Interviewer: The target is UPF0102 protein FHS56_000300, from Cytophagales.

Target sequence: MKKTSRQNGHRGEALAAAFLQQKGYRIEARNWRYGHYEIDLIARTGNLLVFVEVKSRRSTAFGFPEQFVSHAQAARIMEAAEAYILERAWCGNIRFDIIAIKLVSSGQHLIEHFEDVFS

Starting minibinder sequence: SIEERIDELKDFILELLDRVDELEEENPDDPEVMRRLDRLGKELLKAEVRLLKIRRKSRGEDNPDAEAELKEILEELEELREEIDEIEREVRRR

Predicted complex (target, then binder):
């Protein structure tokens, strides 16, 4: 029962990955871990590497994009992203995105993609 | 060097983020203070992203514009620090 939230997170991440692939991104990593930190998705399109946080919400819990990521979570994402960049010796462009997945009462979903949320 | 200056600015950002977090923990019931601190935290994170982008480019080639951008970031951080100082004085005077 308490694992339902984690299972819904994995479904949301799979939906976000498929959404990005349909938009032409290649998924470089999923649930990439660095110490105690995790990046939900790392995607690439040409010379652009995108670090993606996936948020799954019921329709009544939605807010604006800046309300999805706290300072602490953003710092964790950036620390893990720096580690990934160094490990891969990435020299191209980078971007941080949020994909919000609204789970509506019918079991369907809506996807909102917020690009470049820390610029 | 460019790398040393990036490291120094990153340390400065992290110090300022720690101060923002501390002030948020101390003043959770003051919505105006919390709103100001949230904005400052977001600006600090934007500066960190700019540093990540500069470091990435410096590893691949010379970037003659890096010095100017690092100077801009330092000036922004000093302004953010002054605003944090002001908030700190306001809430600790009470």
């Amino acid at each position: 029962m308490k694992k339902t939230s984690r299972q819904n997170g994995h479904r949301g991440e799979a939906l976000a990955a498929a959404f990005l692939q349909q938009k032409g991104y290649r998924i470089e990593a999923r649930n990439w871990r660095y110490g105690h930190y995790e990046i939900d998705l790392i995607a690439r399109t040409g010379n652009l590497l995108v670090f993606v946080e996936v948020k799954s919400r019921r329709s009544t819990a939605f807010g604006f994009p800046e309300q999805f990521v706290s300072h602490a979570q953003a710092a964790r994402i950036m620390e893990a992203a720096e580690a990934y960049i160094l490990e891969r010796a990435w020299c191209g462009n980078i971007r941080f995105d949020i994909i919000a997945i609204k789970l509506v009462s019918s079991g369907q979903h809506l996807i909102e993609h917020f690009e470049d949320v820390f610029s | 060097s460019i790398e040393e200056r990036i490291d120094e600015l990153k340390d400065f950002i992290l110090e300022l983020l720690d101060r923002v977090d501390e002030l948020e923990e101390e003043n959770p019931d003051d919505p105006e203070v919390m709103r100001r601190l949230d904005r400052l935290g977001k600006e600090l994170l934007k500066a960190e992203v700019r540093l990540l982008k500069i470091r990435r480019k410096s590893r691949g080639e010379d970037n003659p514009d890096a010095e100017a951008e690092l100077k801009e970031i330092l000036e922004e951080l000093e302004e953010l620090r002054e605003e944090i100082d002001e908030i700190e004085r306001e809430v600790r005077r009470r």

Designer: All structures and outcomes here are model predictions, untested by experiment.

Interviewer: The binder's Arg56, on helix 2, lies against the target's Cys91, Gly92 and Asn93 and hydrogen-bonds to the Gly92 backbone. What's the verdict on Arg56Asp?

Designer: Unfavourable, with weaker predicted binding. The pose is uncertain, but this largely uncharged patch may suit a short acidic side chain poorly. The starting sequence remains our working design.

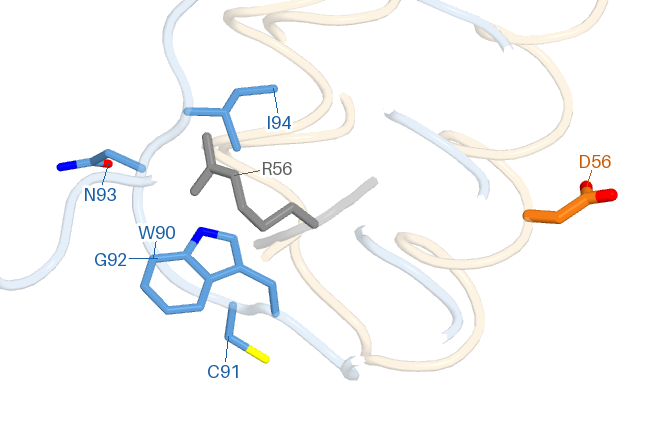
Arg56Asp overlaid on the earlier pose near target residues Trp90 to Ile94, with the old side chain gray, the new orange and the target blue. Only one of the repeated predictions is pictured each time, with dashes for its possible hydrogen bonds; some don't hold up in repeat predictions, and the text doesn't count them.

Interviewer: In the binder, Lys10 forms a salt bridge with target Glu82, Lys53 touches target Ile94, and Lys57 has no steady partner. With Lys10Leu, Lys53Leu and Lys57Arg, would binding suffer?

Designer: Yes, predicted binding would suffer, so we drop them. No reliable pose emerges. Losing the salt bridge could matter, but that replacement isn't isolated.

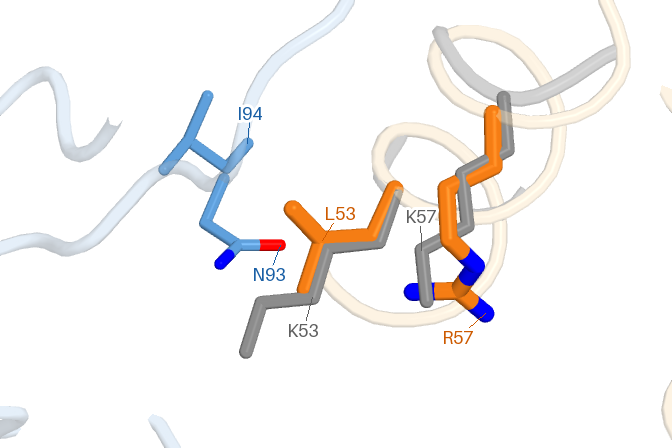
Lys53Leu and Lys57Arg overlaid on the earlier pose, beside target Asn93 and Ile94.

Interviewer: The binder's loop residue Gly60 makes no lasting target contact. Following Gly60Leu, how does binding compare?

Designer: It's predicted to be worse than in the working design, which we keep. Contacts don't explain this, and the new pose is unresolved.

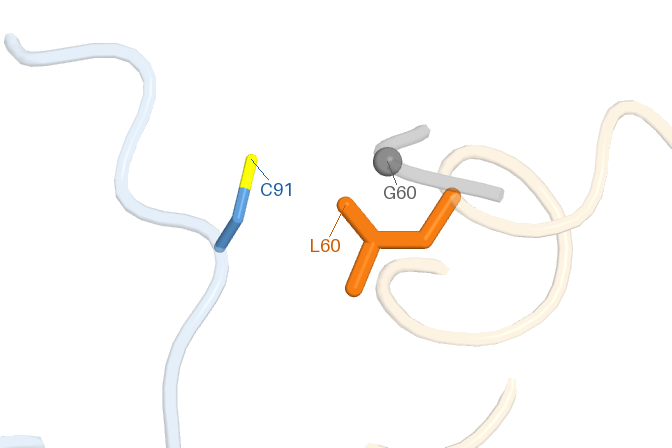
Gly60Leu near target Cys91.

Interviewer: Binder Leu45 rests against target His71, Ala74 and Met78. What's the verdict on Leu45His with Lys10Asn, which replaces the lysine paired with target Glu82?

Designer: Unfavourable: modelled binding weakens, and neither stays. The placement is unclear, though losing either a hydrophobic contact or a charge pair could be responsible.

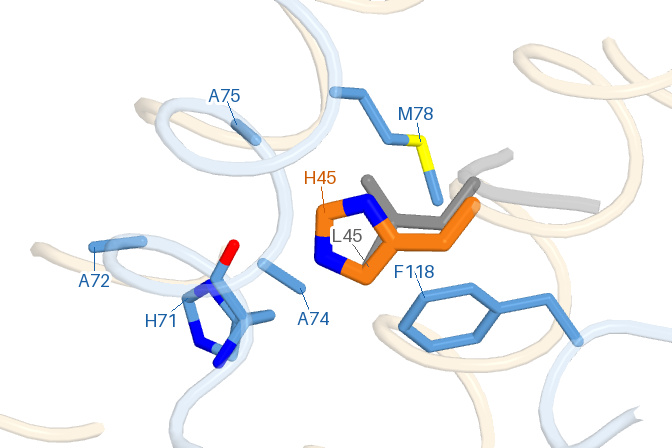
Leu45His among target His71, Ala74, Met78 and Phe118.

Interviewer: Binder Leu52 meets target Glu82, Ile94 and Phe96, while binder Arg59 grazes target Leu86 and Ala89. If Leu52Val and Arg59Lys were made along with Leu45Val, would binding suffer?

Designer: No, it's expected to hold steady, so the working design stands. Val45 contacts target His71, Ala74 and Phe118, Val52 contacts target Met78, Glu82 and Ile94, and Lys59 brushes target Cys91. Binder Glu24 also settles against target His71, and binder Lys42 hydrogen-bonds to the target's Glu66 backbone. Such rearrangement may offset the smaller side chains.

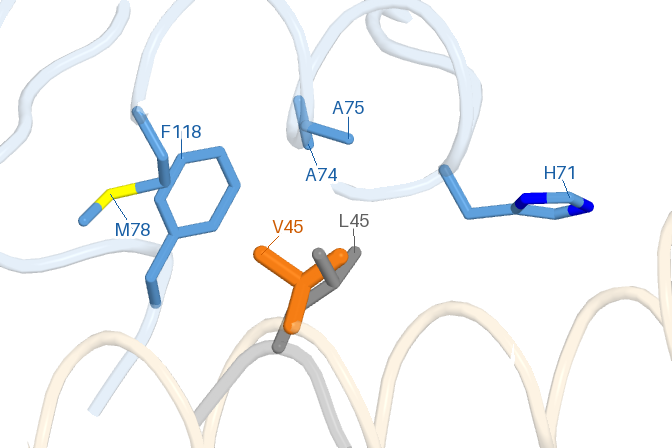
Leu45Val among target His71, Ala74, Met78 and Phe118.

Interviewer: Binder Lys46 touches target Phe118 and Ser119, and binder Val49 touches target Met78, Phe96 and Phe118. Following Lys46Trp, Val49Ile and Leu45Phe, how does the design compare?

Designer: It's predicted to bind worse and is set aside. There's no dependable pose, but three larger side chains may crowd this surface.

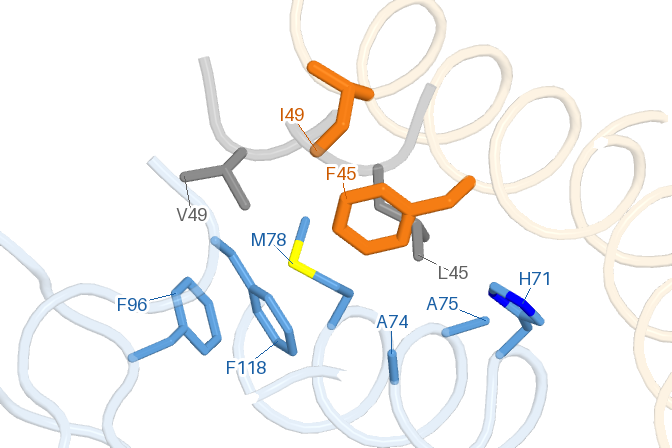
Leu45Phe and Val49Ile beside target His71, Met78, Phe96 and Phe118.

Interviewer: What's the verdict on Lys53Val alone, where the lysine lies against target Ile94?

Designer: Unfavourable, with weaker computed binding, so lysine stays. Valine may be too short to reach that partner, though its position is uncertain.

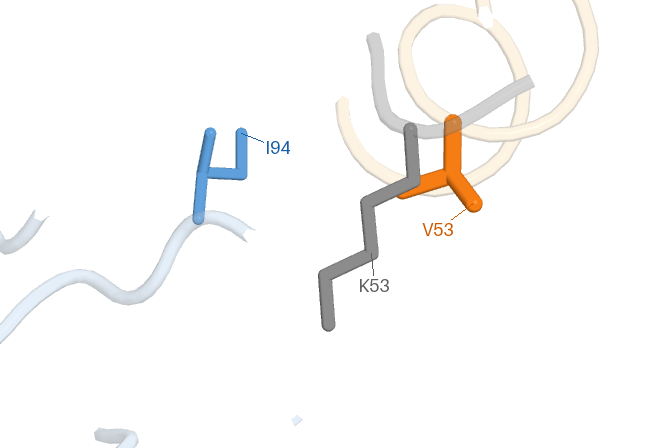
Lys53Val beside target Ile94.

Interviewer: If Val49Ser replaced the valine facing target Met78, Phe96 and Phe118, would binding suffer?

Designer: No, in the prediction it holds steady, and we keep valine. Serine can't be placed reliably, so why this hydrophobic patch tolerates it is unexplained.

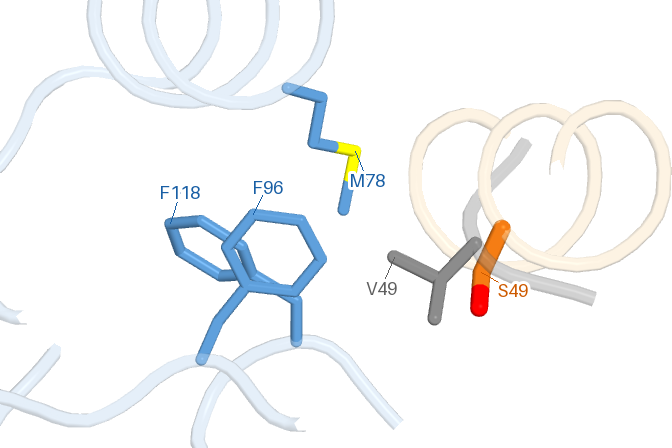
Val49Ser facing target Met78, Phe96 and Phe118.

Interviewer: Binder Lys42 skims target Glu66 and His71. Following Lys42Gln, with Lys53Trp beside target Ile94 and Lys57Ser at an unengaged position, how does the design compare?

Designer: It's predicted to bind comparably, and nothing carries forward. The geometry is doubtful, but lysine at 53 seems dispensable in this combination.

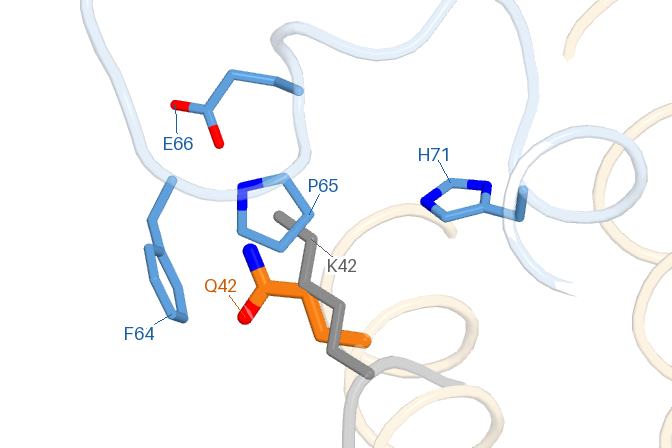
Lys42Gln near target Phe64, Pro65, Glu66 and His71.

Interviewer: On the binder, Glu24 grazes target His71, Glu48 lies against target Met78, and Arg55 forms a salt bridge with target Glu82. What's the verdict on Glu24Asp, Glu48Asp and Arg55Ile?

Designer: Unfavourable: predicted binding weakens, so they're dropped. Without a trustworthy pose, I can only suspect the lost charge pair or the shorter reach.

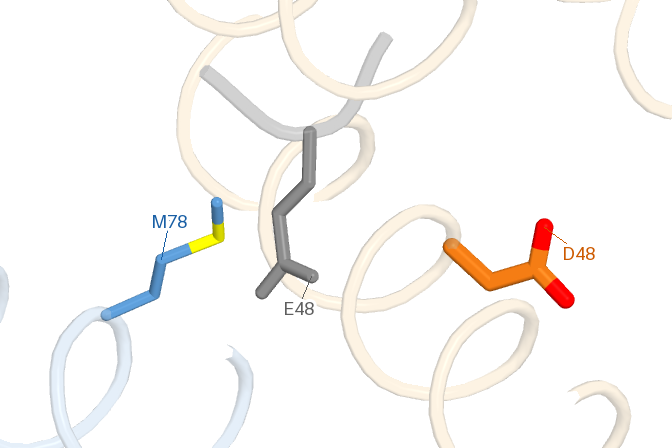
Glu48Asp overlaid on the earlier pose, beside target Met78.

Interviewer: Binder Gly41 just reaches target His71. If Gly41Thr were made, would binding suffer?

Designer: Yes, modelled binding would suffer, and glycine stays. The new contacts are unknown, but there may be little room beside that histidine.

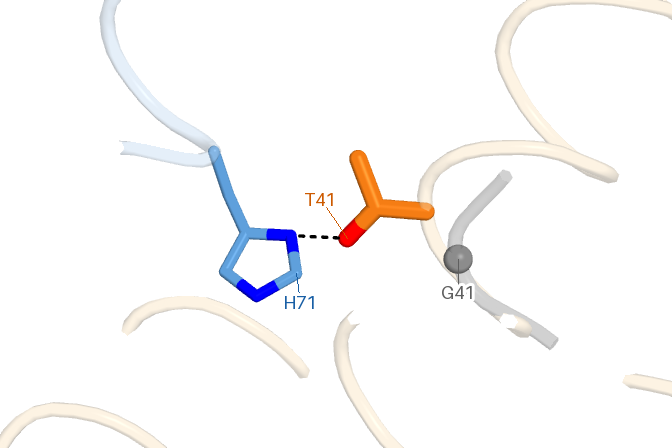
Gly41Thr beside target His71.

Interviewer: Binder Asp38 hydrogen-bonds to the same histidine. Following Asp38Gly and Gly41Ser, how does the design compare?

Designer: It's expected to bind worse, so we take neither. Its pose is unsettled, and either the missing hydrogen bond or crowding at 41 might contribute.

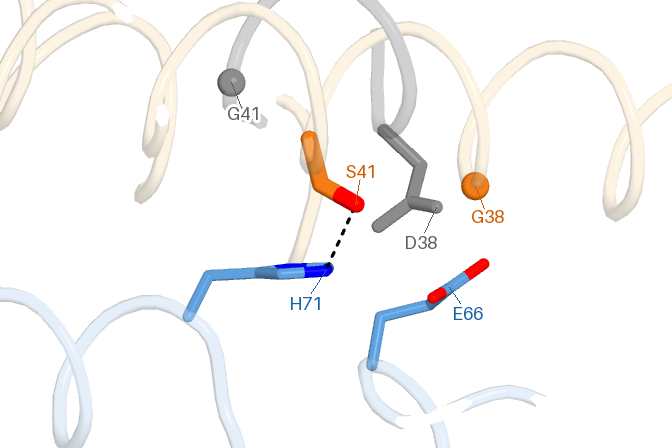
Gly41Ser and Asp38Gly near target Glu66 and His71.

Interviewer: What's the verdict on Glu24Arg and Asp38Thr, both by target His71, plus Leu52Gln, where leucine meets target Glu82, Ile94 and Phe96?

Designer: Unfavourable, with weaker predicted binding, so the working design stands. No clear arrangement emerges. Polar glutamine may suit the hydrophobic residues poorly, or the histidine contacts may be disturbed.

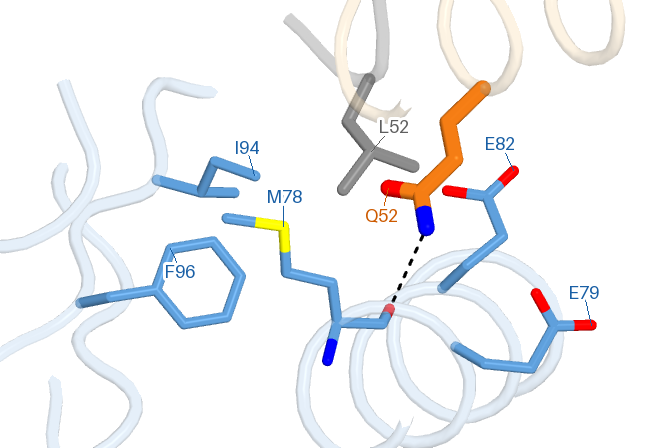
Leu52Gln among target Met78, Glu82, Ile94 and Phe96.

Interviewer: If Arg56Ala removed the arginine along target Cys91 to Asn93, with its backbone hydrogen bond, would binding suffer?

Designer: No, predicted binding would actually improve greatly, and this becomes the working design. Ala56 lightly touches target Ile85, Trp90, Cys91 and Gly92. Binder Leu52, Arg55 and Arg59 gain packing against target Met78, Glu82 and Ala89, respectively. A small nonpolar residue probably lets the helix settle in, without the charge aspartate brings.

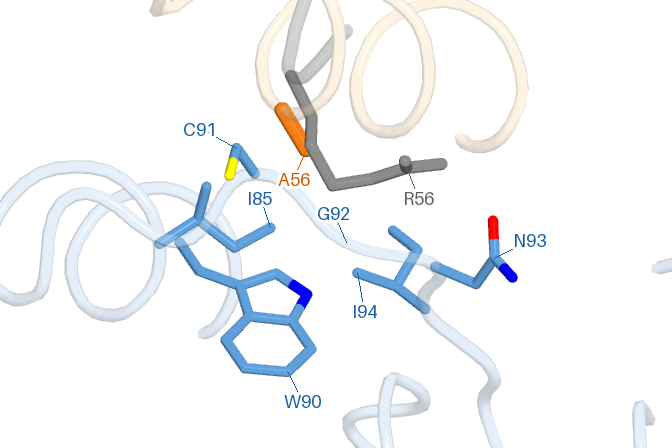
Arg56Ala near target Ile85 and Trp90 to Ile94.

Interviewer: Following Val49Ile alone, at the valine against target Met78, Phe96 and Phe118, how does the binder compare with this new working design?

Designer: It's predicted to bind worse, so valine stays. Isoleucine touches the same residues, so the partners don't explain it. Since serine is tolerated earlier, extra bulk is a plausible cause.

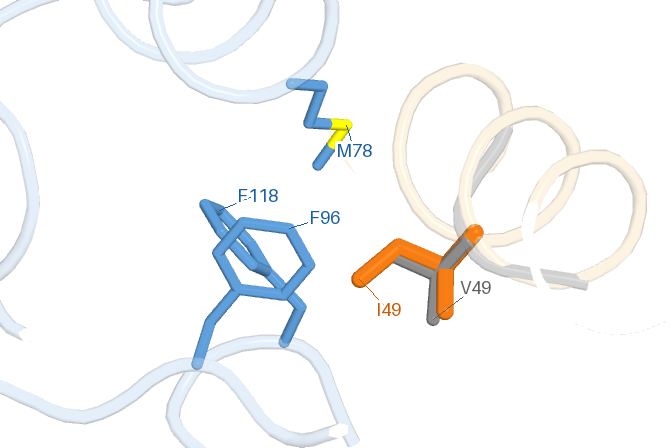
Val49Ile facing target Met78, Phe96 and Phe118.

Interviewer: Binder Glu48 rests on target Met78, near the like charge of target Glu79. What's the verdict on Glu48Met with Ala56Val, at the alanine skimming the target's loop?

Designer: Favourable: predicted binding improves, and both enter the working design. Met48 still touches target Met78, and Val56 sits against target Ile85, Trp90 and Cys91. Binder Leu52 trades target Met78 for Ile85. Less charge repulsion could explain the gain, but the replacements aren't separated.

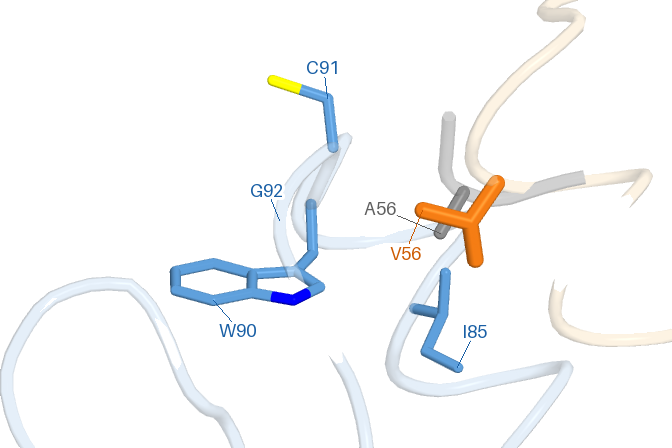
Ala56Val beside target Ile85, Trp90, Cys91 and Gly92.

Interviewer: Binder Leu17, on helix 1, touches target His71, Val56 has the contacts just described, and Gly60 still lacks a steady partner. With Leu17Val, Val56Ala and Gly60Gln, would binding suffer?

Designer: No, it's predicted to improve, and all three are kept. Val17 contacts target His71 and Ala72, Ala56 resumes its light contacts, and Gln60 brushes target Cys91. Binder Leu14 gains contact with target Glu79, and binder Asp21 hydrogen-bonds to the target's Ala72 backbone. However, binder Asp7 nears the like-charged target Glu82, and binder Leu52 loses target Ile85. Closer engagement of helix 1 may outweigh those costs, though no single replacement can take credit.

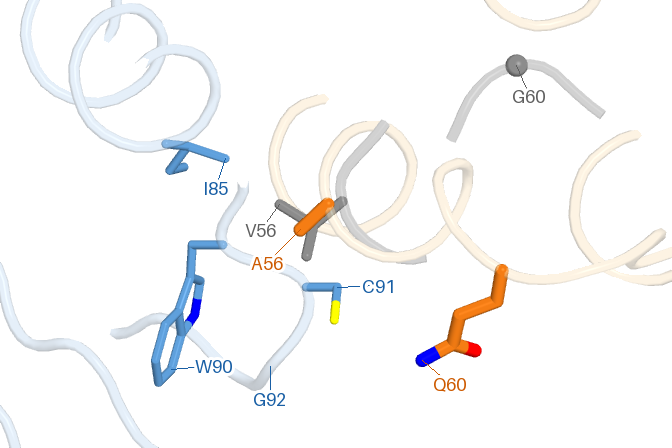
Val56Ala and Gly60Gln near target Ile85, Trp90, Cys91 and Gly92.

Interviewer: Which design is best overall?

Designer: That one, carrying Leu17Val, Glu48Met, Arg56Ala and Gly60Gln relative to the start. Its predicted binding is far better, and its interface is confidently modelled.

Final sequence: SIEERIDELKDFILELVDRVDELEEENPDDPEVMRRLDRLGKELLKAMVRLLKIRAKSRQEDNPDAEAELKEILEELEELREEIDEIEREVRRR

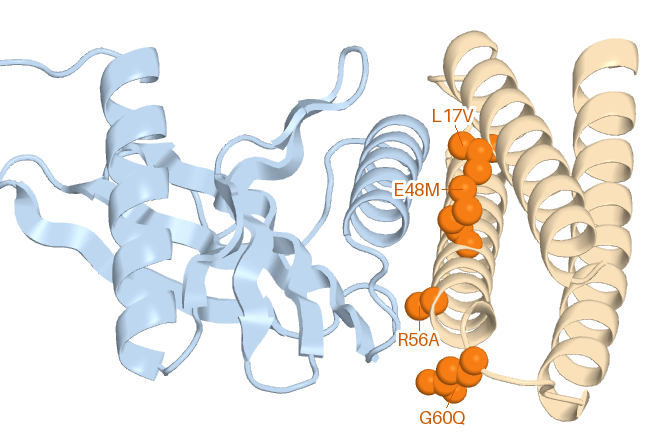
The final complex, with the target pale blue, the binder pale orange and side chains that differ from the start as orange spheres.

Interviewer: So what does this target want from a binder?

Designer: The predictions favour an aliphatic face on helix 2, with binder Leu45, Val49 and Leu52 covering target Met78, Ile94, Phe96 and Phe118, flanked by binder Met48 and the long side chain of Lys53. The clearest gain comes from alanine at binder position 56, where a small nonpolar residue seems preferred.

On helix 1, binder Leu14 meets target Glu79, and binder Val17 meets target His71 and Ala72. Salt bridges join binder Lys10 and Arg55 to target Glu82, and binder Asp18 to target Arg76. Binder Asp38 and Asp21 hydrogen-bond to target His71 and the Ala72 backbone, respectively.

In the binder, the predictions disfavour aspartate at 56, isoleucine at 49, valine at 53, threonine at 41 and leucine at 60. More tentatively, since the evidence comes from combined replacements, they argue against rings at 45, glutamine at 52, and giving up the polar contacts to target Glu82 and His71.